Side-chain chemistry of a minibinder against a DUF4291 domain-containing protein

How can a small helical protein grip a surface that mixes arginines, exposed backbone and aromatic rings, when every polar group it covers must give up water? This site on a DUF4291 domain-containing protein from the Terrabacteria group posed that problem for a 63-residue minibinder. All structures and binding outcomes here were computed, and none was measured.

Target sequence: MEEVPKRQVRARYDERTVTVYQAFRPEIGDPAVAEGRFPEAFGLDRMTWIKPSFRWLMHRSDWARSPGQERILGVVITRQGFDAALESAVLSGYTSGLHASKAEWQRALRRSPARVQWDPERDVRLQPLPHRSLQLGLGGELVRRYAEEWLVRIEDLTPLARELHATGDAGLLPPERPYPVPPGAAARLGVTG

Starting binder: MKKSVEELLRLLNSGGRAAARPLIRRLAREDEARLQRALVRAGLDADDFQNLLMEVREEEGRR

The predicted pose of the binder on its target:
């Protein structure tokens, strides 16, 4: 049994940047890789969801084999931007013990441009683990800031997804480790470690 | 799942997001990833699906 806290943000990061993952159709993914920035087709007028767990995204995209998710991008962004998004985020579900009331939670939803969802983490064989990994939804102005201000570089990780699918070699997984979530955000988002 | 996805798409195309929510909720509880893949194959992108699911959860998370 793995001794990972039930809700812990784990990510590939250094002093300045953090990598998040998204899966796209080729019409978005290929220009984004070629240009180093998101194309117009990405769209800035709706919430976009970023994921610091590579394995979680492989579960959802079936190793980039699902139609409409044929490109896996590693989107390297500033930690300042990622932390600001976490500081503005609200859980997408009401959680007794974390919210004083449903009314307060509903007000937070209306004020907040960002959302957090905790989903089961996956092992290298895509089986669910007892702990959760984070999805972070960026809405409102945060979508533009993500795409235009926080973005450092875009990496095409589709070949990595294919190699992992073919080999099952956990040693090829991006090196994801506990991410230091700002304390106020950690409490609000139900981080347990 | 195929017939339920076709019904869901008809509801969404007719502007029946509210009518579609119970079906989304049921199918997502059965297998969220499979639902996502089916809808994305039919033309939704992954963000569109996740946003729709978020709306369902926020409506319910009133609990």
């Amino acid at each position: 049994m793995e001794e990972v806290p039930k809700r812990q943000v784990r990510a590939r990061y250094d002093e300045r940047t953090v990598t998040v993952y998204q899966a796209f159709r080729p019409e978005i993914g290929d220009p984004a890789v070629a240009e180093g920035r998101f194309p117009e087709a990405f769209g800035l007028d709706r919430m976009t969801w970023i994921k610091p767990s590579f394995r979680w995204l492989m579960h959802r995209s079936d190793w980039a084999r699902s139609p409409g998710q044929e490109r896996i991008l590693g989107v390297v962004i500033t930690r300042q931007g990622f932390d600001a998004a976490l500081e503005s985020a609200v859980l997408s579900g009401y959680t007794s013990g974390l919210h004083a009331s449903k009314a307060e939670w509903q007000r937070a939803l209306r004020r907040s441009p960002a959302r957090v969802q905790w989903d089961p983490e996956r092992d290298v064989r895509l089986q669910p683990l007892p702990h959760r990994s984070l999805q972070l939804g960026l809405g409102g102005e945060l979508v533009r800031r993500y795409a235009e201000e926080w973005l450092v570089r875009i990496e095409d990780l589709t070949p990595l997804a294919r190699e992992l699918h073919a080999t099952g070699d956990a040693g090829l997984l991006p090196p994801e480790r506990p991410y230091p979530v700002p304390p106020g955000a950690a409490a609000r988002l139900g981080v347990t470690g | 799942m195929k017939k339920s996805v076709e019904e869901l798409l008809r509801l969404l195309n007719s502007g029946g997001r509210a009518a579609a929510r119970p079906l989304i909720r049921r199918l997502a509880r059965e297998d969220e990833a499979r639902l996502q893949r089916a809808l994305v194959r039919a033309g939704l992108d992954a963000d569109d699906f996740q946003n729709l699911l978020m709306e369902v959860r926020e409506e319910e998370g009133r609990r």

In the starting model, the binder's third helix lay against target H59, R60 and the loop from S66 to Q69. Binder D45, in the next loop, paired with target R25 and R46. The fourth helix crossed the target strand from R46 to W49 and reached L109 and R115. Each candidate was made from the running best, initially this design.

1. The variant with A to Y at position 46, set against the running best, was predicted to be a weaker binder. The alanine, early in the fourth helix, had only grazed target Q69. Tyrosine lay against target K51 and R60 and hydrogen-bonded to Q135, while binder E32 and A33 lost their packing with target R60 and H59. The ring may have been too bulky for the space beside R60.

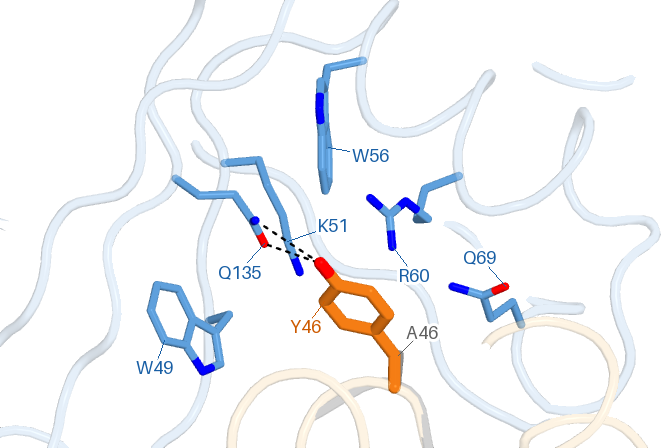
A to Y at position 46, with the old side chain in gray, the new in orange, and target residues including K51, R60 and Q135 in blue. Each close-up shows one of several predicted models, with close polar atoms joined by dashes; the text counts only contacts that most of the models share.

2. Scoring L to E at position 44 with D to Q at position 45 suggested far poorer binding. In this loop, L44 had brushed target R25, and D45 had formed salt bridges with target R25 and R46. The new complex could not be modelled reliably. Removing the charge between those arginines was a plausible cause, but neither substitution was tested alone.

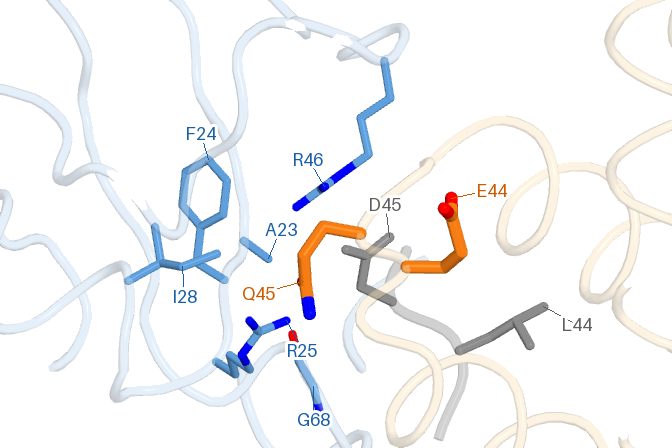
L to E at position 44 and D to Q at position 45, near target R25 and R46.

3. With G to N at position 61, the modelled association seemed to deteriorate. Glycine, late in the fourth helix, had scarcely reached target K102 and W105. Asparagine rested against target G93, Y94 and W105, hydrogen-bonded to the Y94 backbone and bonded through its own backbone to K102. These added contacts did not explain the decline.

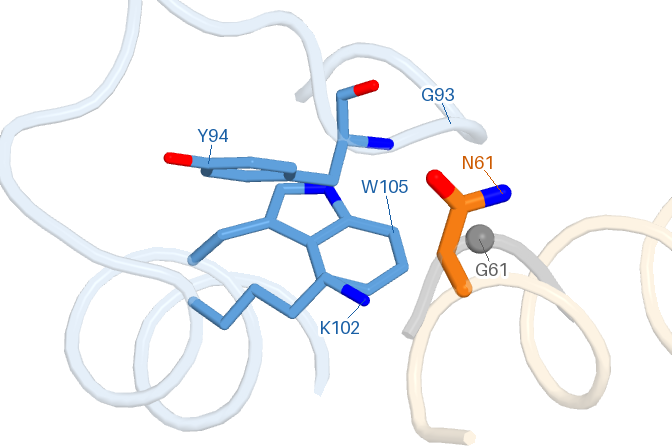
G to N at position 61, with target G93, Y94, K102 and W105.

4. Following N to F at position 51 and E to M at position 58, the target was expected to be bound far worse. On the fourth helix, N51 had hydrogen-bonded to target W49 and the M47 backbone, while E58 had touched target L109 and paired with R115. No dependable placement emerged for this candidate. Phenylalanine's side chain could not replace those hydrogen bonds, which may have mattered, although either substitution could have been responsible.

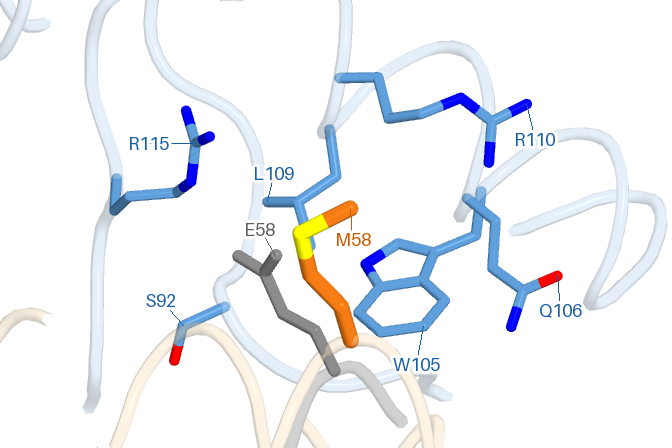
E to M at position 58, with target S92, W105, L109 and R115.

5. The variant with Q to E at position 36 was predicted to be a stronger binder. This third-helix glutamine had hydrogen-bonded to target R60 and Q69. Glutamate kept the Q69 bond and the packing against R60, and formed a salt bridge with that arginine. Adding a complementary charge with little change in shape probably explained the gain. Binder Q50 and E58 also settled against target Q135 and S92, respectively. This candidate became the running best.

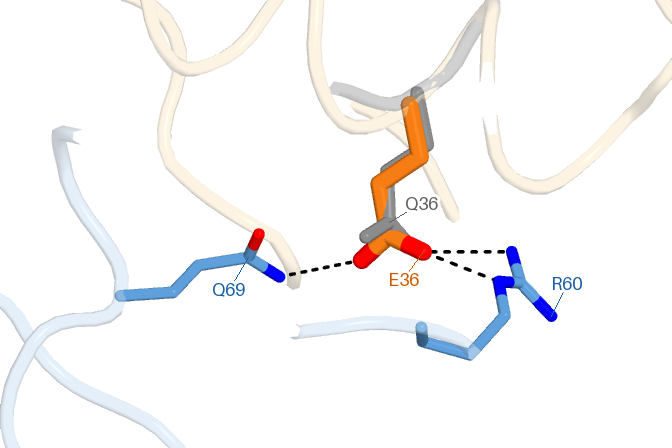
Q to E at position 36, beside target R60 and Q69.

6. Scoring R to M at position 57 with G to E at position 61 suggested much poorer binding. Binder R57 had lain against target Q117 and formed a salt bridge with D119, whereas methionine found no lasting partner. Binder E61 kept glycine's backbone bond to target K102 and added packing with G93, Y94 and W105. The cost could have come from the lost ion pair, from partly burying a new charge, or from both.

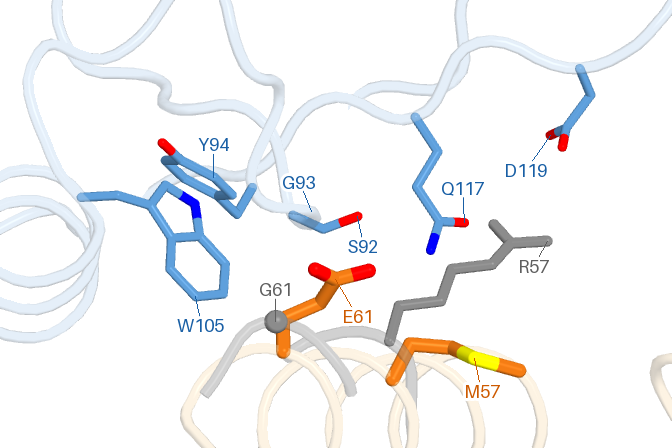
R to M at position 57 and G to E at position 61, with target Y94, W105, Q117 and D119.

7. With V to L at position 40, the computed association seemed to hold. Valine, on the third helix, had sat against target G68 and Q69. Leucine also reached P67 and made a backbone hydrogen bond to target R25. Binder E32 and A33 lost the same packing as in candidate 1, so that loss did not always mean a decline. Gains and losses may have cancelled, and valine was retained.

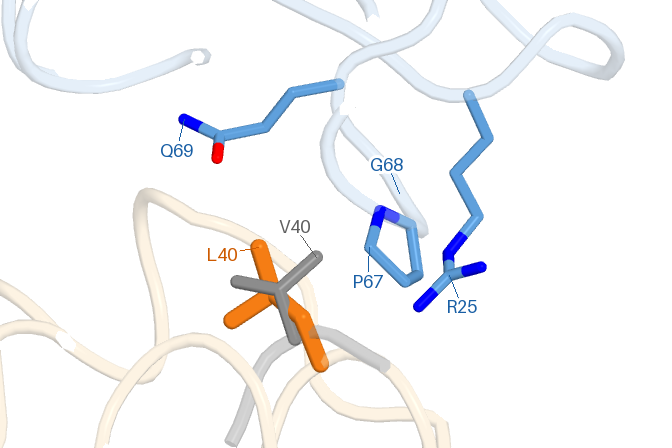
V to L at position 40, with target R25, P67, G68 and Q69.

8. Following E to Q at position 58 and G to Q at position 61, the target was expected to be bound better than by the running best. Binder Q58 gave up the salt bridge to target R115 but stayed against W105 and L109 and hydrogen-bonded to the S92 backbone. Binder Q61 added packing with target G93, Y94 and W105 and a bond to the Y94 backbone. Neutral amides may have suited this partly nonpolar patch, yet asparagine at 61 had made the same contacts and fared worse. Neither substitution could be credited alone, and both were carried forward with E36.

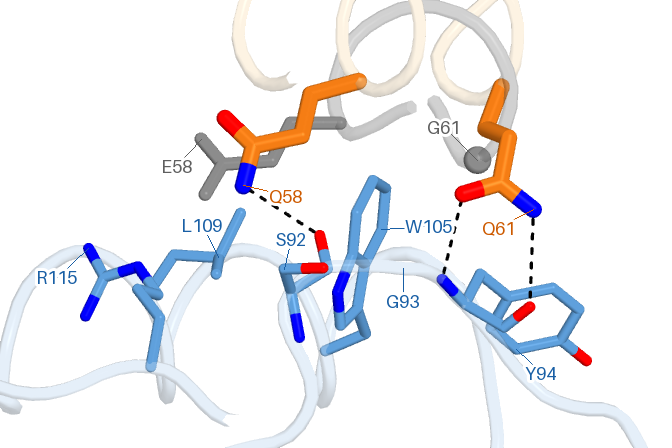
E to Q at position 58 and G to Q at position 61, with target S92, Y94, W105 and R115.

9. The variant with D to H at position 47 was predicted to be a far weaker binder. Near the start of the fourth helix, aspartate had hydrogen-bonded to target T48 and the W49 backbone. Histidine lost those bonds and leaned on target F24 and R46 instead. The strand apparently needed a compact hydrogen-bond acceptor, for which a ring was a poor replacement.

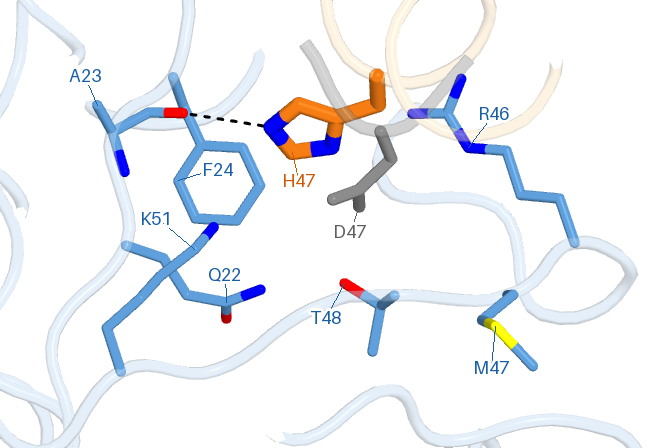
D to H at position 47, with target F24, R46 and T48.

10. Scoring A to Y at position 46 with R to M at position 62 suggested poorer binding. Methionine preserved the arginine's packing against target W105 and Q106. Tyrosine again pressed against target K51 and R60, and binder E32 lost its salt bridge to R60. The resemblance to candidate 1 made tyrosine the likelier cause.

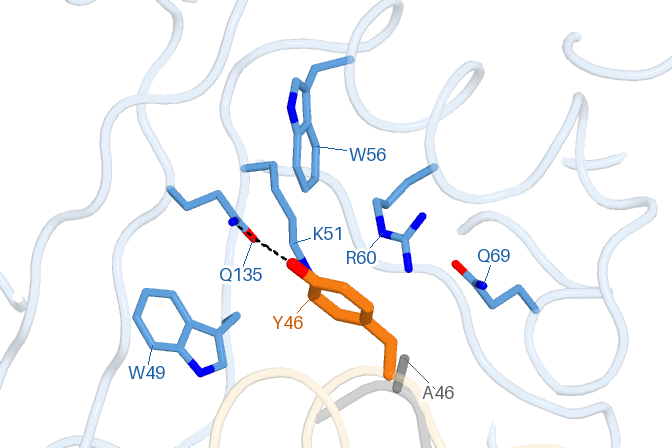
A to Y at position 46, with target K51, R60 and Q135.

11. With G to P at position 16 and D to Y at position 48, the modelled association seemed to deteriorate sharply. Binder G16 had occupied a loop without sustained target contact, while D48 had formed a salt bridge with target R46. The resulting complex was too uncertain to interpret. Tyrosine removed a complementary charge and proline may have strained the binder's fold, but their effects could not be separated.

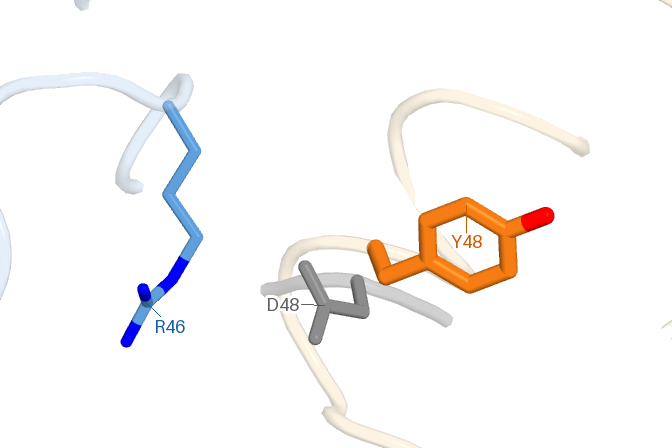
D to Y at position 48, beside target R46.

12. The variant with R to M at position 62 alone was predicted to be an equivalent binder. Both side chains, at the end of the fourth helix, lay against target W105 and Q106, suggesting that this contact did not require charge. The result also pointed to tyrosine as the liability in candidate 10. Arginine was retained.

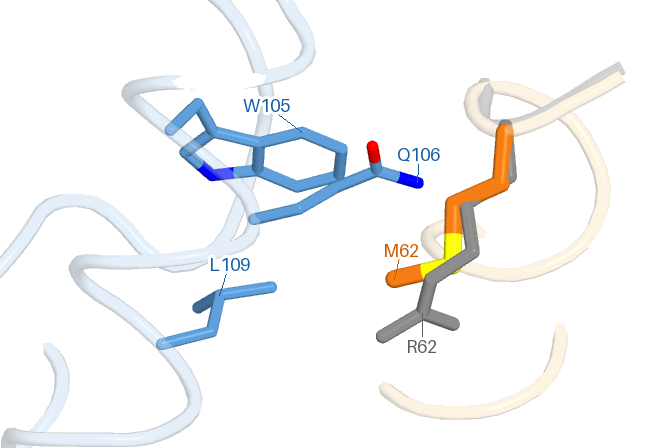
R to M at position 62, with target W105, Q106 and L109.

13. Following A to Y at position 46 and R to Q at position 63, the target was expected to be bound worse. The binder's last residue only skimmed target K102 in either form. Tyrosine once more met target K51, R60 and Q135, and binder E32 lost its pairing with R60, so the ring was again the probable cause.

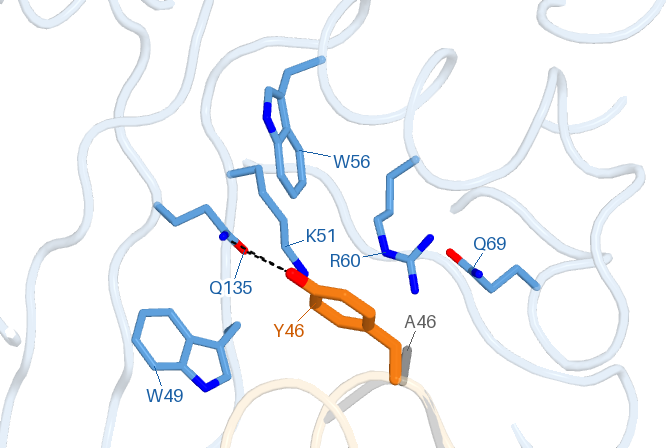
A to Y at position 46, near target K51, R60 and Q69.

14. Scoring A to Y at position 46 with L to I at position 52 suggested far poorer binding. Tyrosine now reached target W56 and Q69 as well, and binder E32 again parted from target R60. Neither residue at 52 engaged the target consistently. Beta-branched isoleucine may have disturbed the fourth helix and deepened the loss, but it was not tested alone.

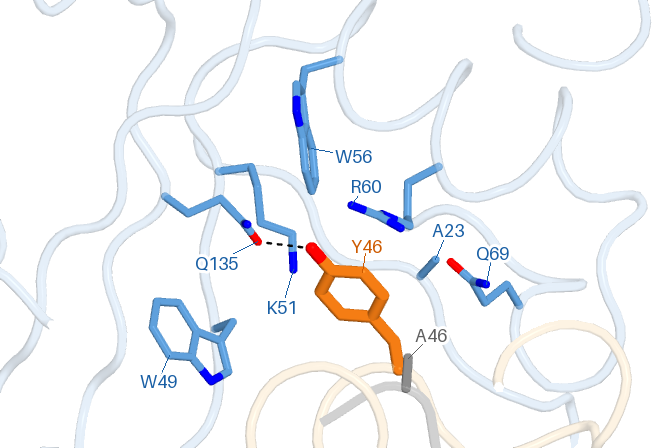
A to Y at position 46, with target K51, W56, R60 and Q69.

15. With E to V at position 36 and R to D at position 63, the computed association seemed to deteriorate greatly. Valine hardly reached target R60, and the salt bridges to it from binder positions 36 and 32 disappeared. Position 63 remained only marginally in touch with target K102. In light of candidate 5, losing the glutamate was the likelier cause, though the terminal charge reversal could have contributed.

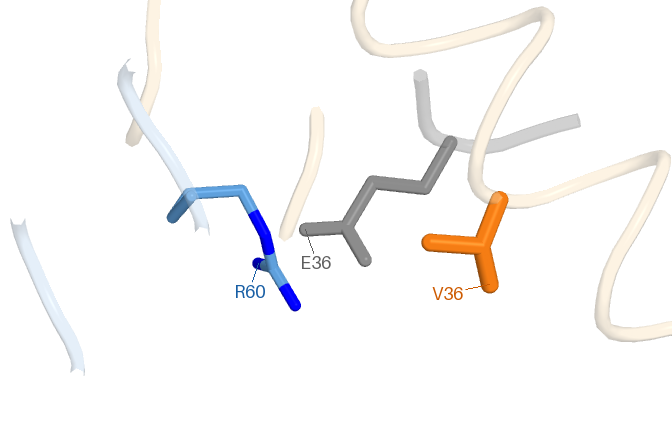
E to V at position 36 beside target R60, with the old binder superimposed on the new pose.

16. Following R to T at position 17, the target was expected to be bound about as well as before. Neither side chain at this second-helix position held a target contact. Binder D48 lost its packing against target R46 without evident cost, and the substitution was not kept.

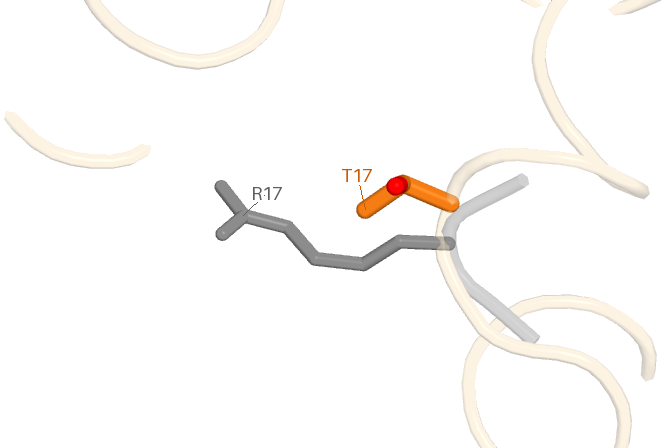
R to T at position 17, with no target residue near enough to draw.

17. The variant with A to K at position 19 was predicted to be an equivalent binder. Both alanine and lysine, also on the second helix, lay away from the target, which probably explained why the added charge mattered little. The running best was unchanged.

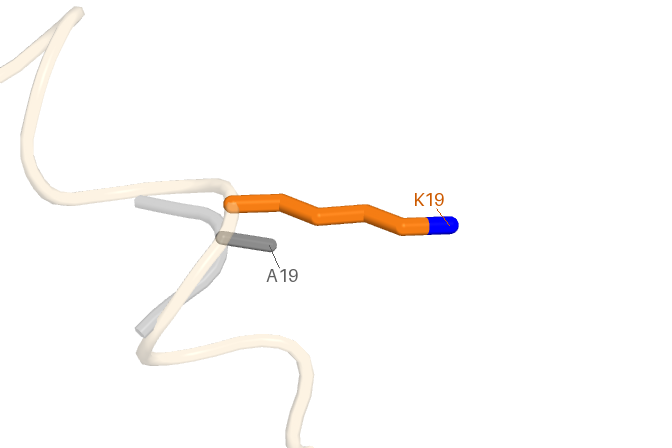
A to K at position 19, with no target residue close enough to show.

The overall best was candidate 8, carrying Q to E at position 36, E to Q at position 58 and G to Q at position 61. Its interface was modelled with confidence, and it was predicted to bind far better than the starting design.

Final binder: MKKSVEELLRLLNSGGRAAARPLIRRLAREDEARLERALVRAGLDADDFQNLLMEVRQEEQRR

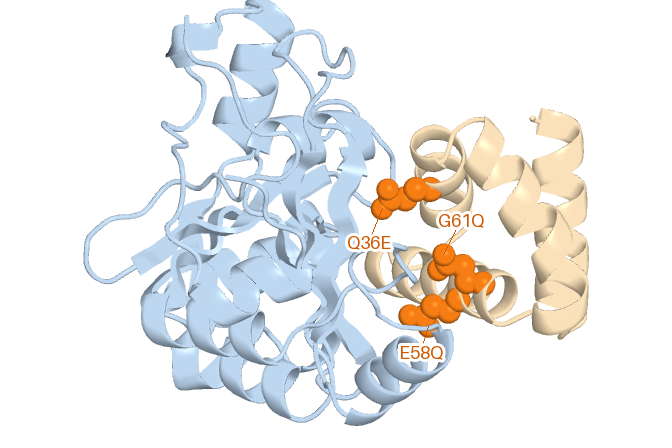
The final complex, with the target in pale blue, the binder in pale orange and side chains that differ from the start as orange spheres.

The predictions favored acidic side chains facing target R25, R46 and R60: binder E32 and E36 at R60, D45 between R25 and R46, and D48 at R46. The evidence was cleanest for position 36, since 45 and 48 changed only alongside other positions. Along the target strand from M47 to W49, the models favored compact hydrogen-bonding groups, namely binder D47 and, less certainly, N51. Near target Y94 and W105, they favored glutamines at binder positions 58 and 61 as a pair. Position 40 accepted valine or leucine, and position 62 arginine or methionine.

The predictions disfavored tyrosine in place of the small A46, histidine at 47, asparagine at 61, and combinations that removed the acids at 36, 45 or 48, the amide at 51 or the arginine at 57. Extra contacts alone were a poor guide, and the better designs preserved the polar pairings around target R46, W49 and R60.